The starting design is a nanobody modeled against an XRE family transcriptional regulator from Gammaproteobacteria, with all three of its CDR loops at the interface.

Starting nanobody: QVQLVESGGALVQPGGSLRLSCAASGFRYPPLLMRWYRQAPGKEREWVAGMLSRDGYESYEDSVKGRFTISRDDARNTVYLQMNSLKPEDTAVYYCNVLSVRYYWGQGTQVTVSS

Target: MIRFRLKELIVEKEFREQRKITLLEIAEKTGVNRSSLSKMQNPANRHSTTTQAIDSLCRYFRCQVGDLMVYIDDDQIELFNERDDE

The two are predicted to dock like this:
């Protein structure tokens, strides 16, 4: 399944810019609605999106598509869920 | 299983130098953000330095700028902190912190700067 690395990209941008970045800001700057951004953070939602949304997010984060999205095997999903206590 | 092992902590005189190492293993995905934190007795843990893996962007806490340098050796999966011009105020346990799919912490290494 496809996992969006939105949380990771937010962390990178927060570190580089030394400020908090909210889903609201991302939605305003990219035109991707906040509901879609929220759904992207959980692979179990299997969120469907458009190439325009991907283009806008890559432009905002100044990243490649592979930085934003990765394919993972279904058996790897539990690693991200069970070890998300940090 | 991800493991981070810090080393290189020692007792040094003021003005001395140390290089800390953080050996990383067990990552399925490349690290994204590598940081050093420190915690002095009776104080909260504070950020010291960090580096983004994607482009090598470095940032430092103001009190260590010009004295400390973060670096990495991708072949050895190791992150370094070069500490120069050490002061008694740098005395702390230093921790390696790495973000990959989640945050990972090392056990820490003690640095003591005392005359």
């Amino acid at each position: 399944m496809i996992r969006f690395r939105l949380k990771e990209l937010i962390v990178e941008k927060e570190f580089r810019e030394q400020r908090k970045i909210t889903l609201l800001e991302i939605a305003e700057k990219t035109g991707v609605n906040r509901s879609s951004l929220s759904k992207m953070q959980n692979p179990a939602n299997r969120h469907s999106t458009t190439t325009q949304a991907i283009d806008s997010l890559c432009r905002y984060f100044r990243c490649q598509v592979g930085d934003l999205m990765v394919y993972i095997d279904d058996d790897q999903i539990e690693l991200f869920n069970e070890r998300d206590d940090e | 299983q991800v493991q981070l092992v810090e080393s290189g902590g020692a007792l040094v005189q003021p003005g001395g130098s140390l290089r800390l190492s953080c050996a990383a293993s067990g990552f399925r995905y490349p690290p994204l953000l590598m940081r050093w934190y420190r915690q002095a007795p009776g104080k909260e843990r504070e950020w010291v330095a960090g580096m983004l893996s994607r482009d090598g962007y470095e940032s430092y806490e103001d009190s260590v700028k010009g004295r400390f340098t973060i670096s990495r050796d991708d072949a050895r999966n190791t992150v370094y902190l070069q500490m120069n011009s050490l002061k008694p105020e740098d005395t702390a346990v230093y921790y390696c912190n790495v973000l990959s799919v989640r945050y990972y912490w090392g056990q820490g290494t003690q640095v003591t700067v005392s005359s």

Every complex here is a computed model, and every outcome is a prediction rather than a measurement. Numbering runs sequentially along each chain, not by an antibody scheme.

The binder's L33, W47, L52, Y57 and S59 gather around F15 on a target helix. Along that helix, binder R54 and D55 form salt bridges with target E12 and R16, while binder L32 and L99 rest on target E8 and V11. Elsewhere, binder R28 meets target L79, and binder Y29 and V101 meet target F80. Each mutant is compared with the parent sequence, the best design up to that point.

## G50S

Binder G50, in CDR2, only grazes target F15. Is the G50S mutant better, worse or tied?

It is predicted to be worse and is dropped. Serine contacts target F15, but binder L33 loses its contact with that ring, so the added side chain may disturb the surrounding fit.

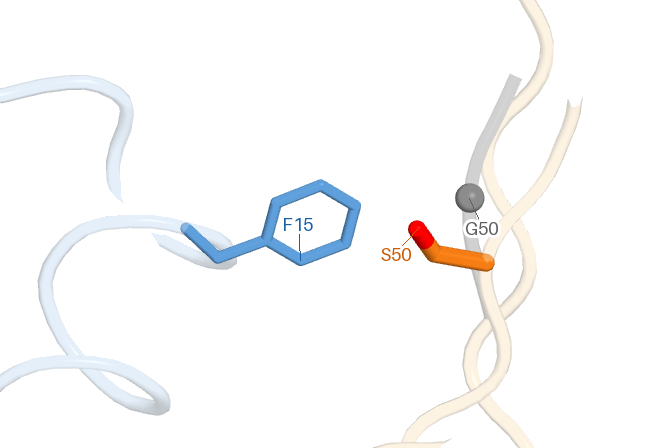
G50S beside target F15, with the old side chain in gray, the new one in orange and the target in blue. Each close-up shows one of several predicted models, with close polar atoms joined by dashes; the text goes by what most predictions agree on, which may be fewer bonds.

## R28Y

Binder R28, in CDR1, rests on target L79. If we introduce R28Y, is there a gain, a loss or no real change in binding?

No real change is predicted, and the parent sequence stays. Tyrosine also rests on target L79, suggesting that either side chain can supply this contact. New polar interactions elsewhere bring no evident benefit.

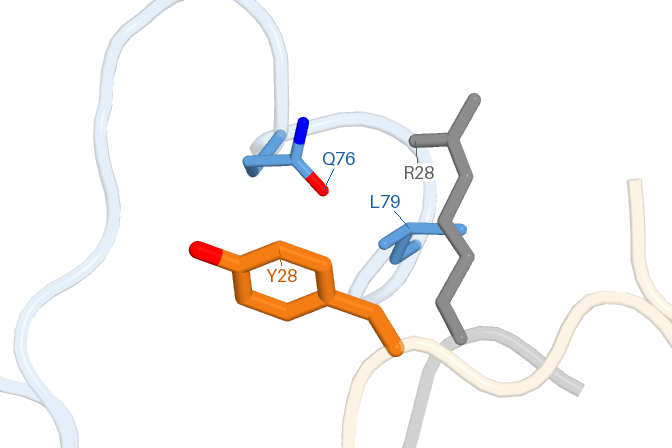
R28Y with target Q76 and L79.

## Y57S

Binder Y57, in CDR2, lies against target F15 and R16. Does Y57S make a better binder?

No, predicted binding is about the same, so tyrosine stays. Serine hardly reaches target F15, while binder R54 gains a salt bridge to target D67. The ring may be dispensable, or the bridge may offset its loss.

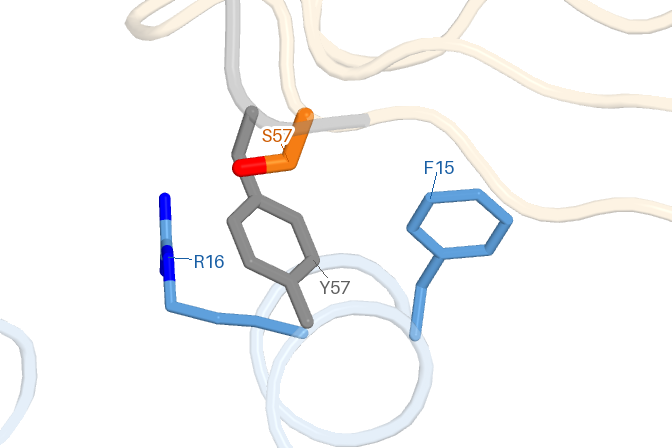
Y57S with target F15 and R16.

## R102D

Binder R102, in CDR3, brushes L79, E82, R83 and D84 near the target's C-terminus. Might the charge reversal R102D weaken binding?

No, binding should be similar, and the mutation is not kept. The binder shifts, leaving aspartate just within reach of target D84. Such glancing contacts probably contribute little in this parent sequence.

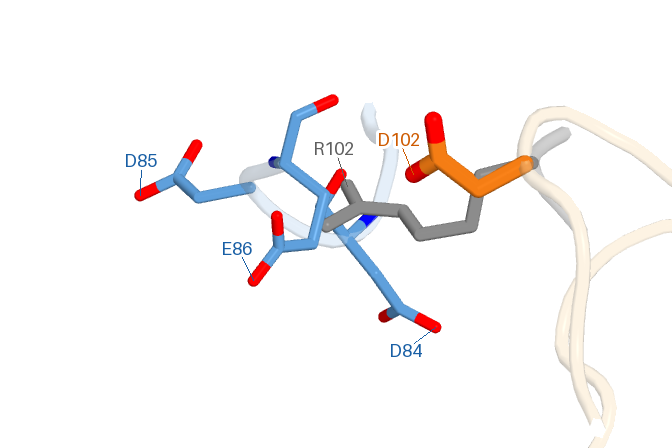
R102D with target D84, D85 and E86, the old binder overlaid on the new pose.

## V101L

Binder V101, in CDR3, sits against target F80. Would you call V101L better, worse or a tie?

The prediction is better, and this mutant becomes the parent sequence. Leucine lies against target R3, R5 and V70, and a backbone hydrogen bond links it to that R3. Binder Y29 also gains a hydrogen bond to the backbone of target Y71. Leucine's extra reach plausibly helps seat the loop against the target's strands, where valine and the hydrocarbon stems of arginines offer nonpolar surface.

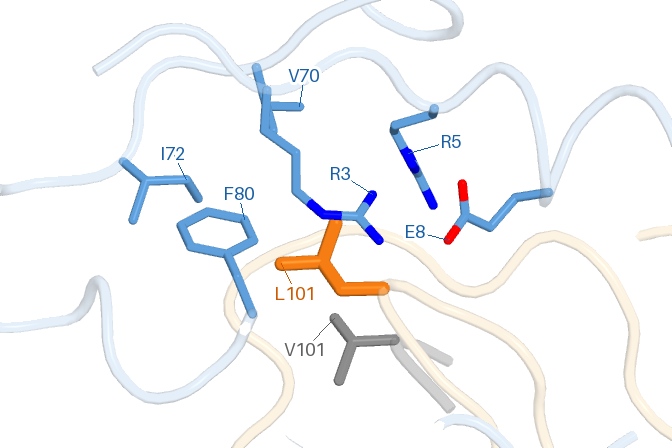
V101L with target R3, R5, E8, V70, I72 and F80.

## Y103D

Binder Y103, in CDR3, contacts the target's last residues, D85 and E86. Would Y103D bring a gain, a loss or no real change?

The model gives no real change, so tyrosine remains. Aspartate makes no stable contact, the pose moves, and binder Y29 trades its hydrogen bond to target Y71 for bonds to target R3 and E8. Contact with the acidic tail appears expendable.

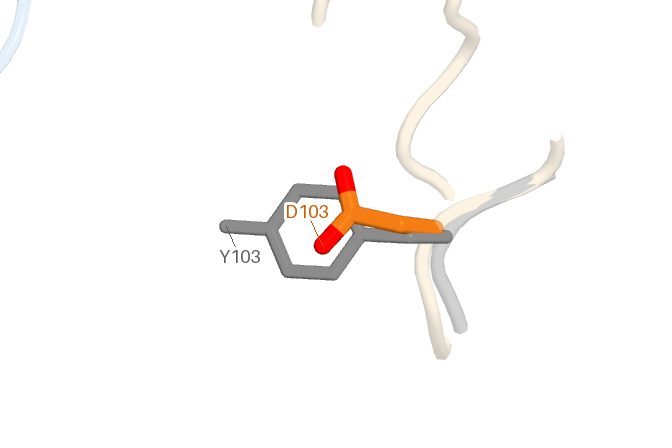
Y103D, with the old binder overlaid on the new pose and no target residue near enough to draw.

## L33P

Binder L33, in CDR1, presses against target F15. Does L33P improve the binder?

No, it is predicted to be far worse and is discarded. The binder cannot be placed reliably, so there are no new contacts to interpret. Proline restricts the backbone and lacks leucine's reach, either of which could spoil the fit.

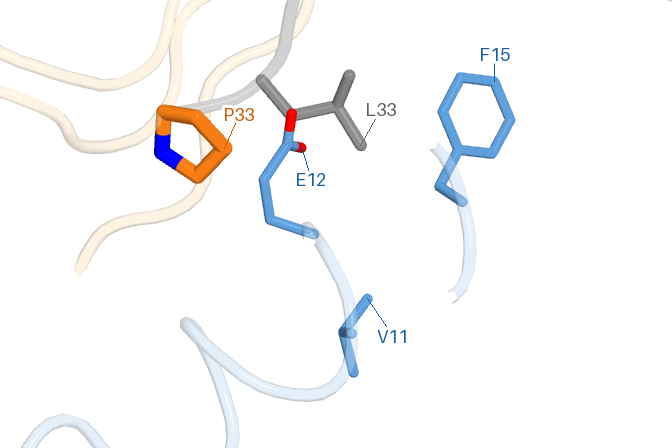
L33P with target V11, E12 and F15.

## M51I

Binder M51, in CDR2, has only marginal contact with target F15. Should we expect M51I to bind more poorly?

No, similar binding is expected, and methionine stays. Isoleucine is just as peripheral, which probably explains why exchanging these hydrophobic residues matters little.

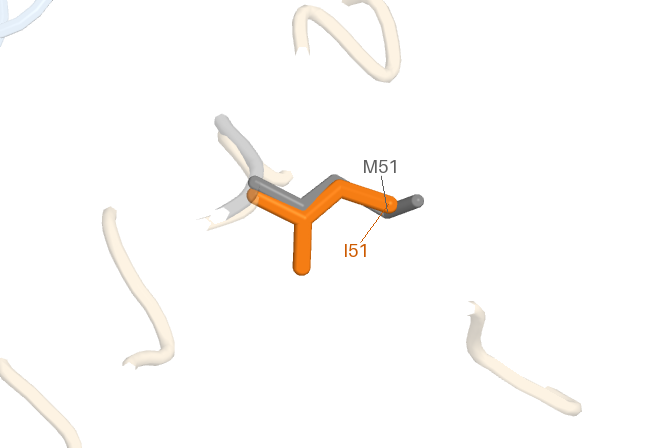
M51I, with no target residue close enough to show.

## Y29F

Binder Y29, in CDR1, now lies on target V70 and I72 and hydrogen-bonds to the backbone of target Y71. Y29F removes its hydroxyl: is that better, worse or a tie?

It comes out worse in the model and is rejected. The pose shifts, phenylalanine finds no lasting contact, and binder P30 loses its backbone hydrogen bond to target R5. The hydroxyl seems to help anchor the ring and its loop.

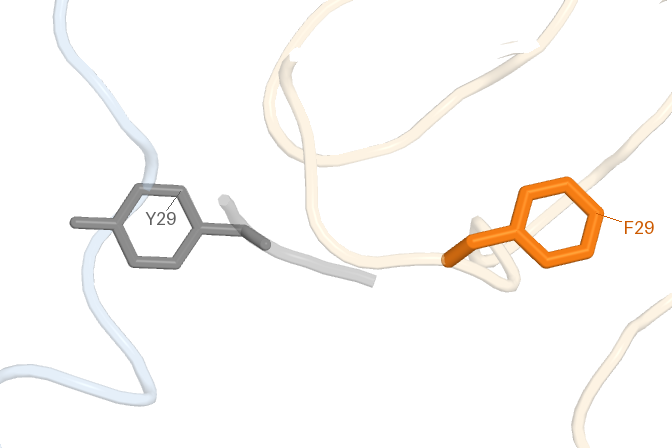
Y29F, with the old binder superimposed on the new pose and no target residue in drawing range.

## P30A

Binder P30, in CDR1, makes a backbone hydrogen bond to target R5. Say we introduce P30A: gain, loss or no real change?

No real change is expected, and proline stays. Alanine preserves the bond, as suits an interaction made through the backbone.

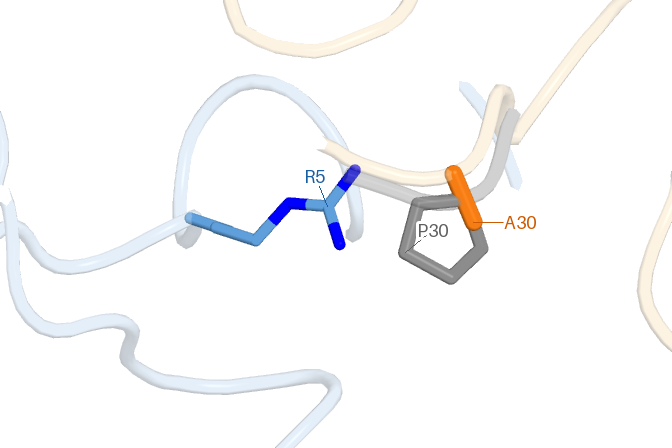
P30A with target R5.

## L33Y

L33Y puts an aromatic ring where the binder's leucine meets target F15. Does that make a better binder?

No, the prediction is far worse, and leucine is retained. Tyrosine touches target V11 as well as F15, while binder S100 loses a backbone hydrogen bond to target R5. That bond also disappears in the neutral M51I and P30A mutants, so the contacts do not explain the drop. Tyrosine may be too bulky or polar here.

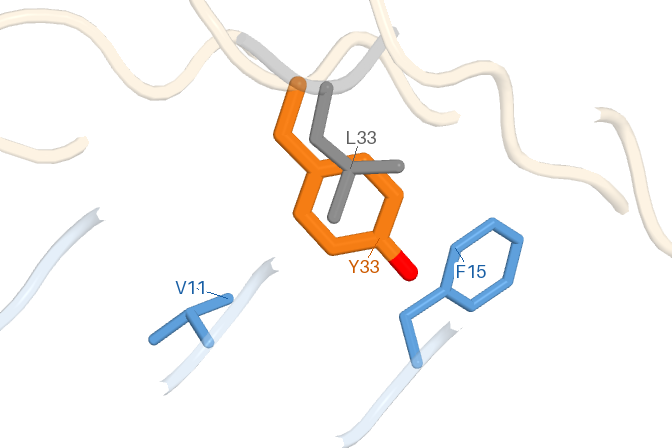
L33Y with target V11 and F15.

## R102Y

In this parent sequence, binder R102 contacts target L79 and forms a salt bridge with target E82. Might R102Y bind more poorly?

Yes, poorer binding is expected, so arginine stays. Tyrosine settles on target F80, apparently too little to replace the lost contacts. The neutral R102D mutation came from a parent without this bridge, which may explain the difference.

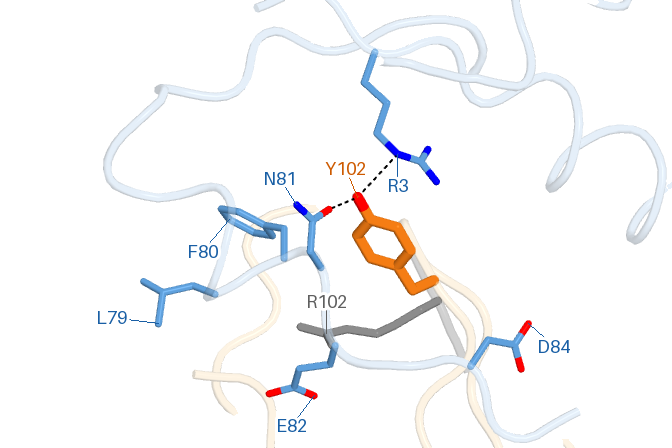
R102Y with target R3, L79, F80, N81, E82 and D84.

## R54Y

Binder R54, in CDR2, forms a salt bridge with target E12, hydrogen-bonds to the backbone of target F61 and R62, and touches target C63. It also sits near the like-charged target R16. Is R54Y better, worse or tied?

It is predicted to be far worse, yields no trustworthy pose and is dropped. Tyrosine probably cannot replace a positive group that donates several hydrogen bonds at once.

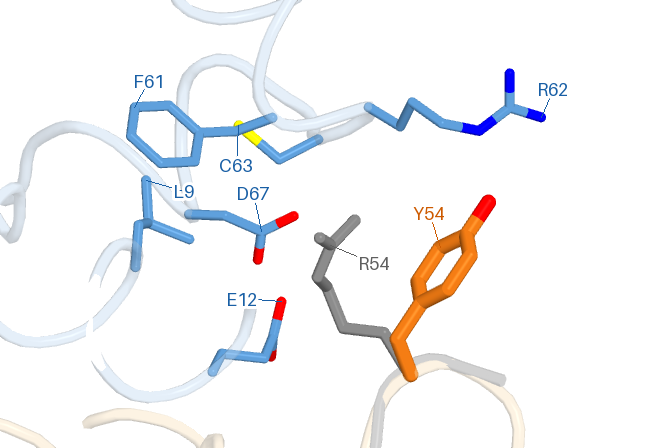
R54Y with target L9, E12, F61, R62, C63 and D67.

## Y29M

Y29M puts a flexible chain in place of the binder tyrosine that engages target V70, Y71 and I72. Is the result a gain, a loss or no real change?

A loss is predicted, and tyrosine stays. Methionine touches target R5 and V70, but the hydrogen bond to target Y71 is gone, as is the one between binder P30 and target R5. As with phenylalanine, hydrophobic bulk alone seems insufficient.

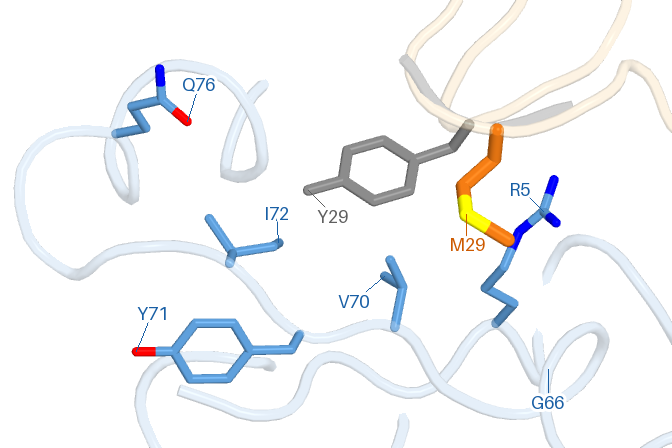
Y29M with target R5, G66, V70, Y71, I72 and Q76.

## L52T

Binder L52, in CDR2, lies against target E12, F15 and R16. Does L52T make a better binder?

Yes, it is predicted to, and it joins V101L in the parent sequence. Threonine keeps the contacts with target E12 and F15 but not R16. Binder Y29 gains a hydrogen bond to target Q76, and binder L32 reaches target L9. A smaller, more polar residue may suit these charged surroundings and let the neighboring loop settle.

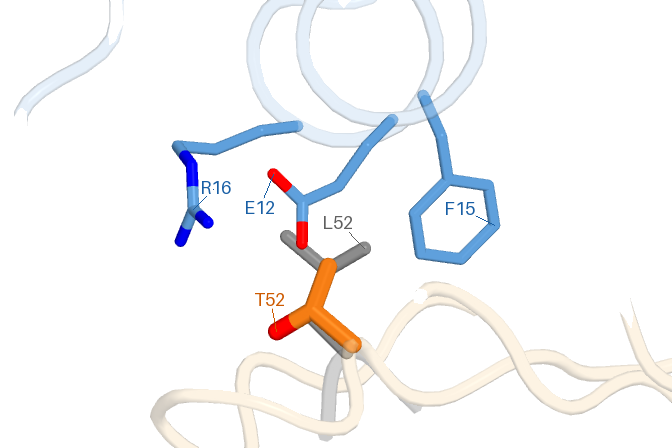
L52T with target E12, F15 and R16.

## G50F

G50F adds a large ring where the binder's glycine skims target F15. Might this mutant bind more poorly?

Yes, weaker binding is predicted, and glycine stays. Phenylalanine contacts target F15 and R16, but binder T52 and Y57 lose their hold on that F15, and binder Y29 loses its bond to target Y71. The new contacts seem to cost an arrangement that fits better.

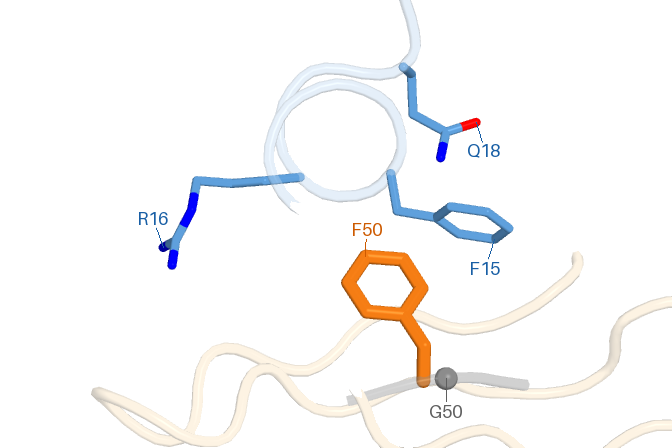
G50F with target F15, R16 and Q18.

## G50A

G50A adds a methyl group to the same binder glycine at the edge of target F15. Is it better, worse or a tie?

It is far worse in the prediction and is discarded. Alanine contacts target F15 and no other contacts change, leaving the drop unexplained. Because the penalty does not follow side-chain size, glycine's backbone freedom may matter as well as the room it leaves.

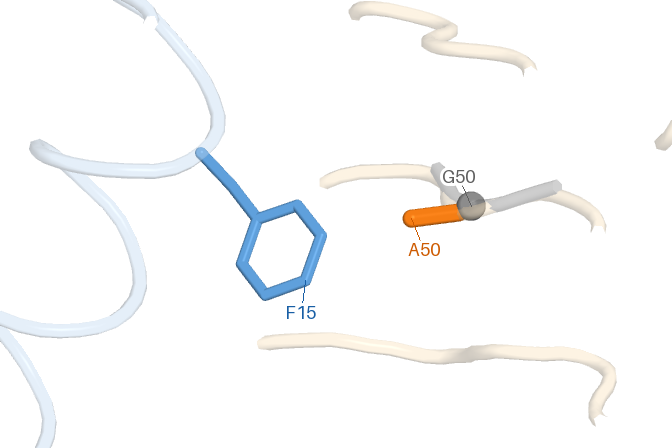
G50A with target F15.

## E58A

Binder E58, in CDR2, makes no consistent contact with the target. Suppose we introduce E58A: gain, loss or no real change?

No real change is predicted, and glutamate stays. Alanine is also out of contact, so this position probably contributes little.

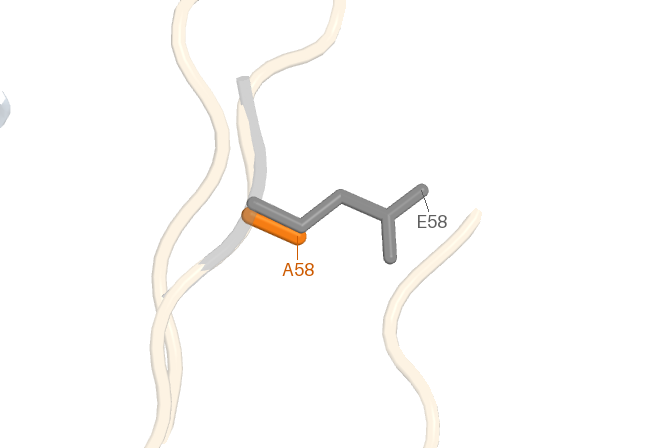
E58A, with no target residue near enough to show.

## Y103D in the current parent

With L52T in place, binder Y103 only brushes target V11 and D84. Does Y103D improve this binder?

No, predicted binding is essentially unchanged, and the parent sequence stands. Aspartate again finds no stable partner, consistent with a peripheral position.

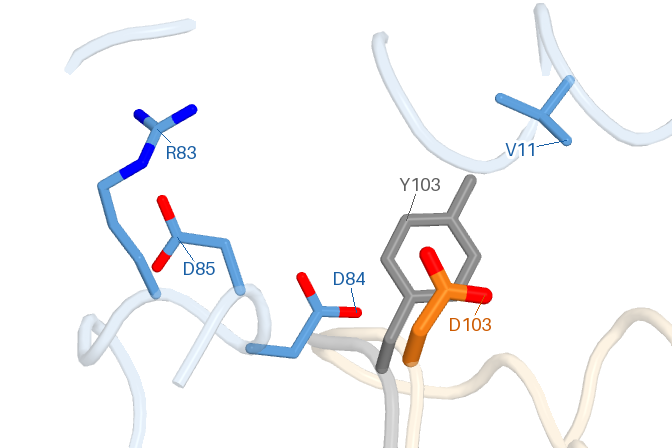
Y103D with target V11, R83, D84 and D85.

## What the target asks of a binder

The best design carries V101L+L52T. It is predicted to be far better than the start, with moderate confidence in the modeled interface.

Final nanobody: QVQLVESGGALVQPGGSLRLSCAASGFRYPPLLMRWYRQAPGKEREWVAGMTSRDGYESYEDSVKGRFTISRDDARNTVYLQMNSLKPEDTAVYYCNVLSLRYYWGQGTQVTVSS

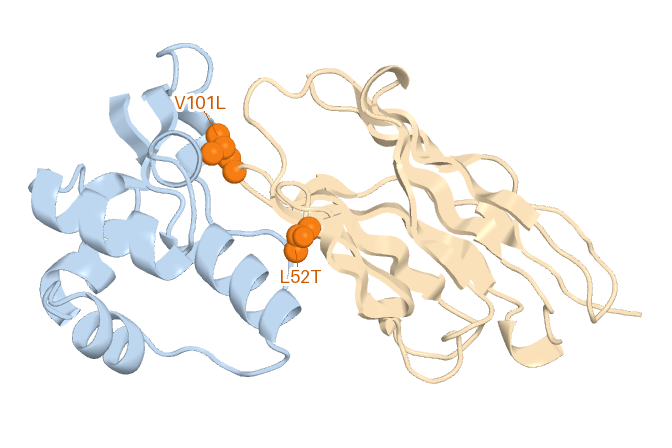
The final complex, with the target in pale blue, the binder in pale orange and the side chains changed by V101L+L52T as orange spheres.

The predictions favor a close fit around target F15, with leucine at binder position 33, glycine at 50 and the small, polar threonine at 52. Binder W47 and S59 also line this site but are untested. Nearby, the models favor arginine at binder 54, which in the final design pairs with target E12 and D67 and bonds to the backbone of target F61 and R62.

Along the target's strands, they favor leucine over valine at binder 101, and a tyrosine with its hydrogen-bonding hydroxyl at binder 29. Binder positions 28, 30, 51, 57, 58 and 103 tolerate the substitutions tried, without benefit.

The predictions argue against adding a side chain at binder 50, placing proline or tyrosine at 33, using a nonpolar replacement at 29, or exchanging the arginine at 54 or 102 for tyrosine. Around target F15 especially, they favor preserving the fit over adding contacts.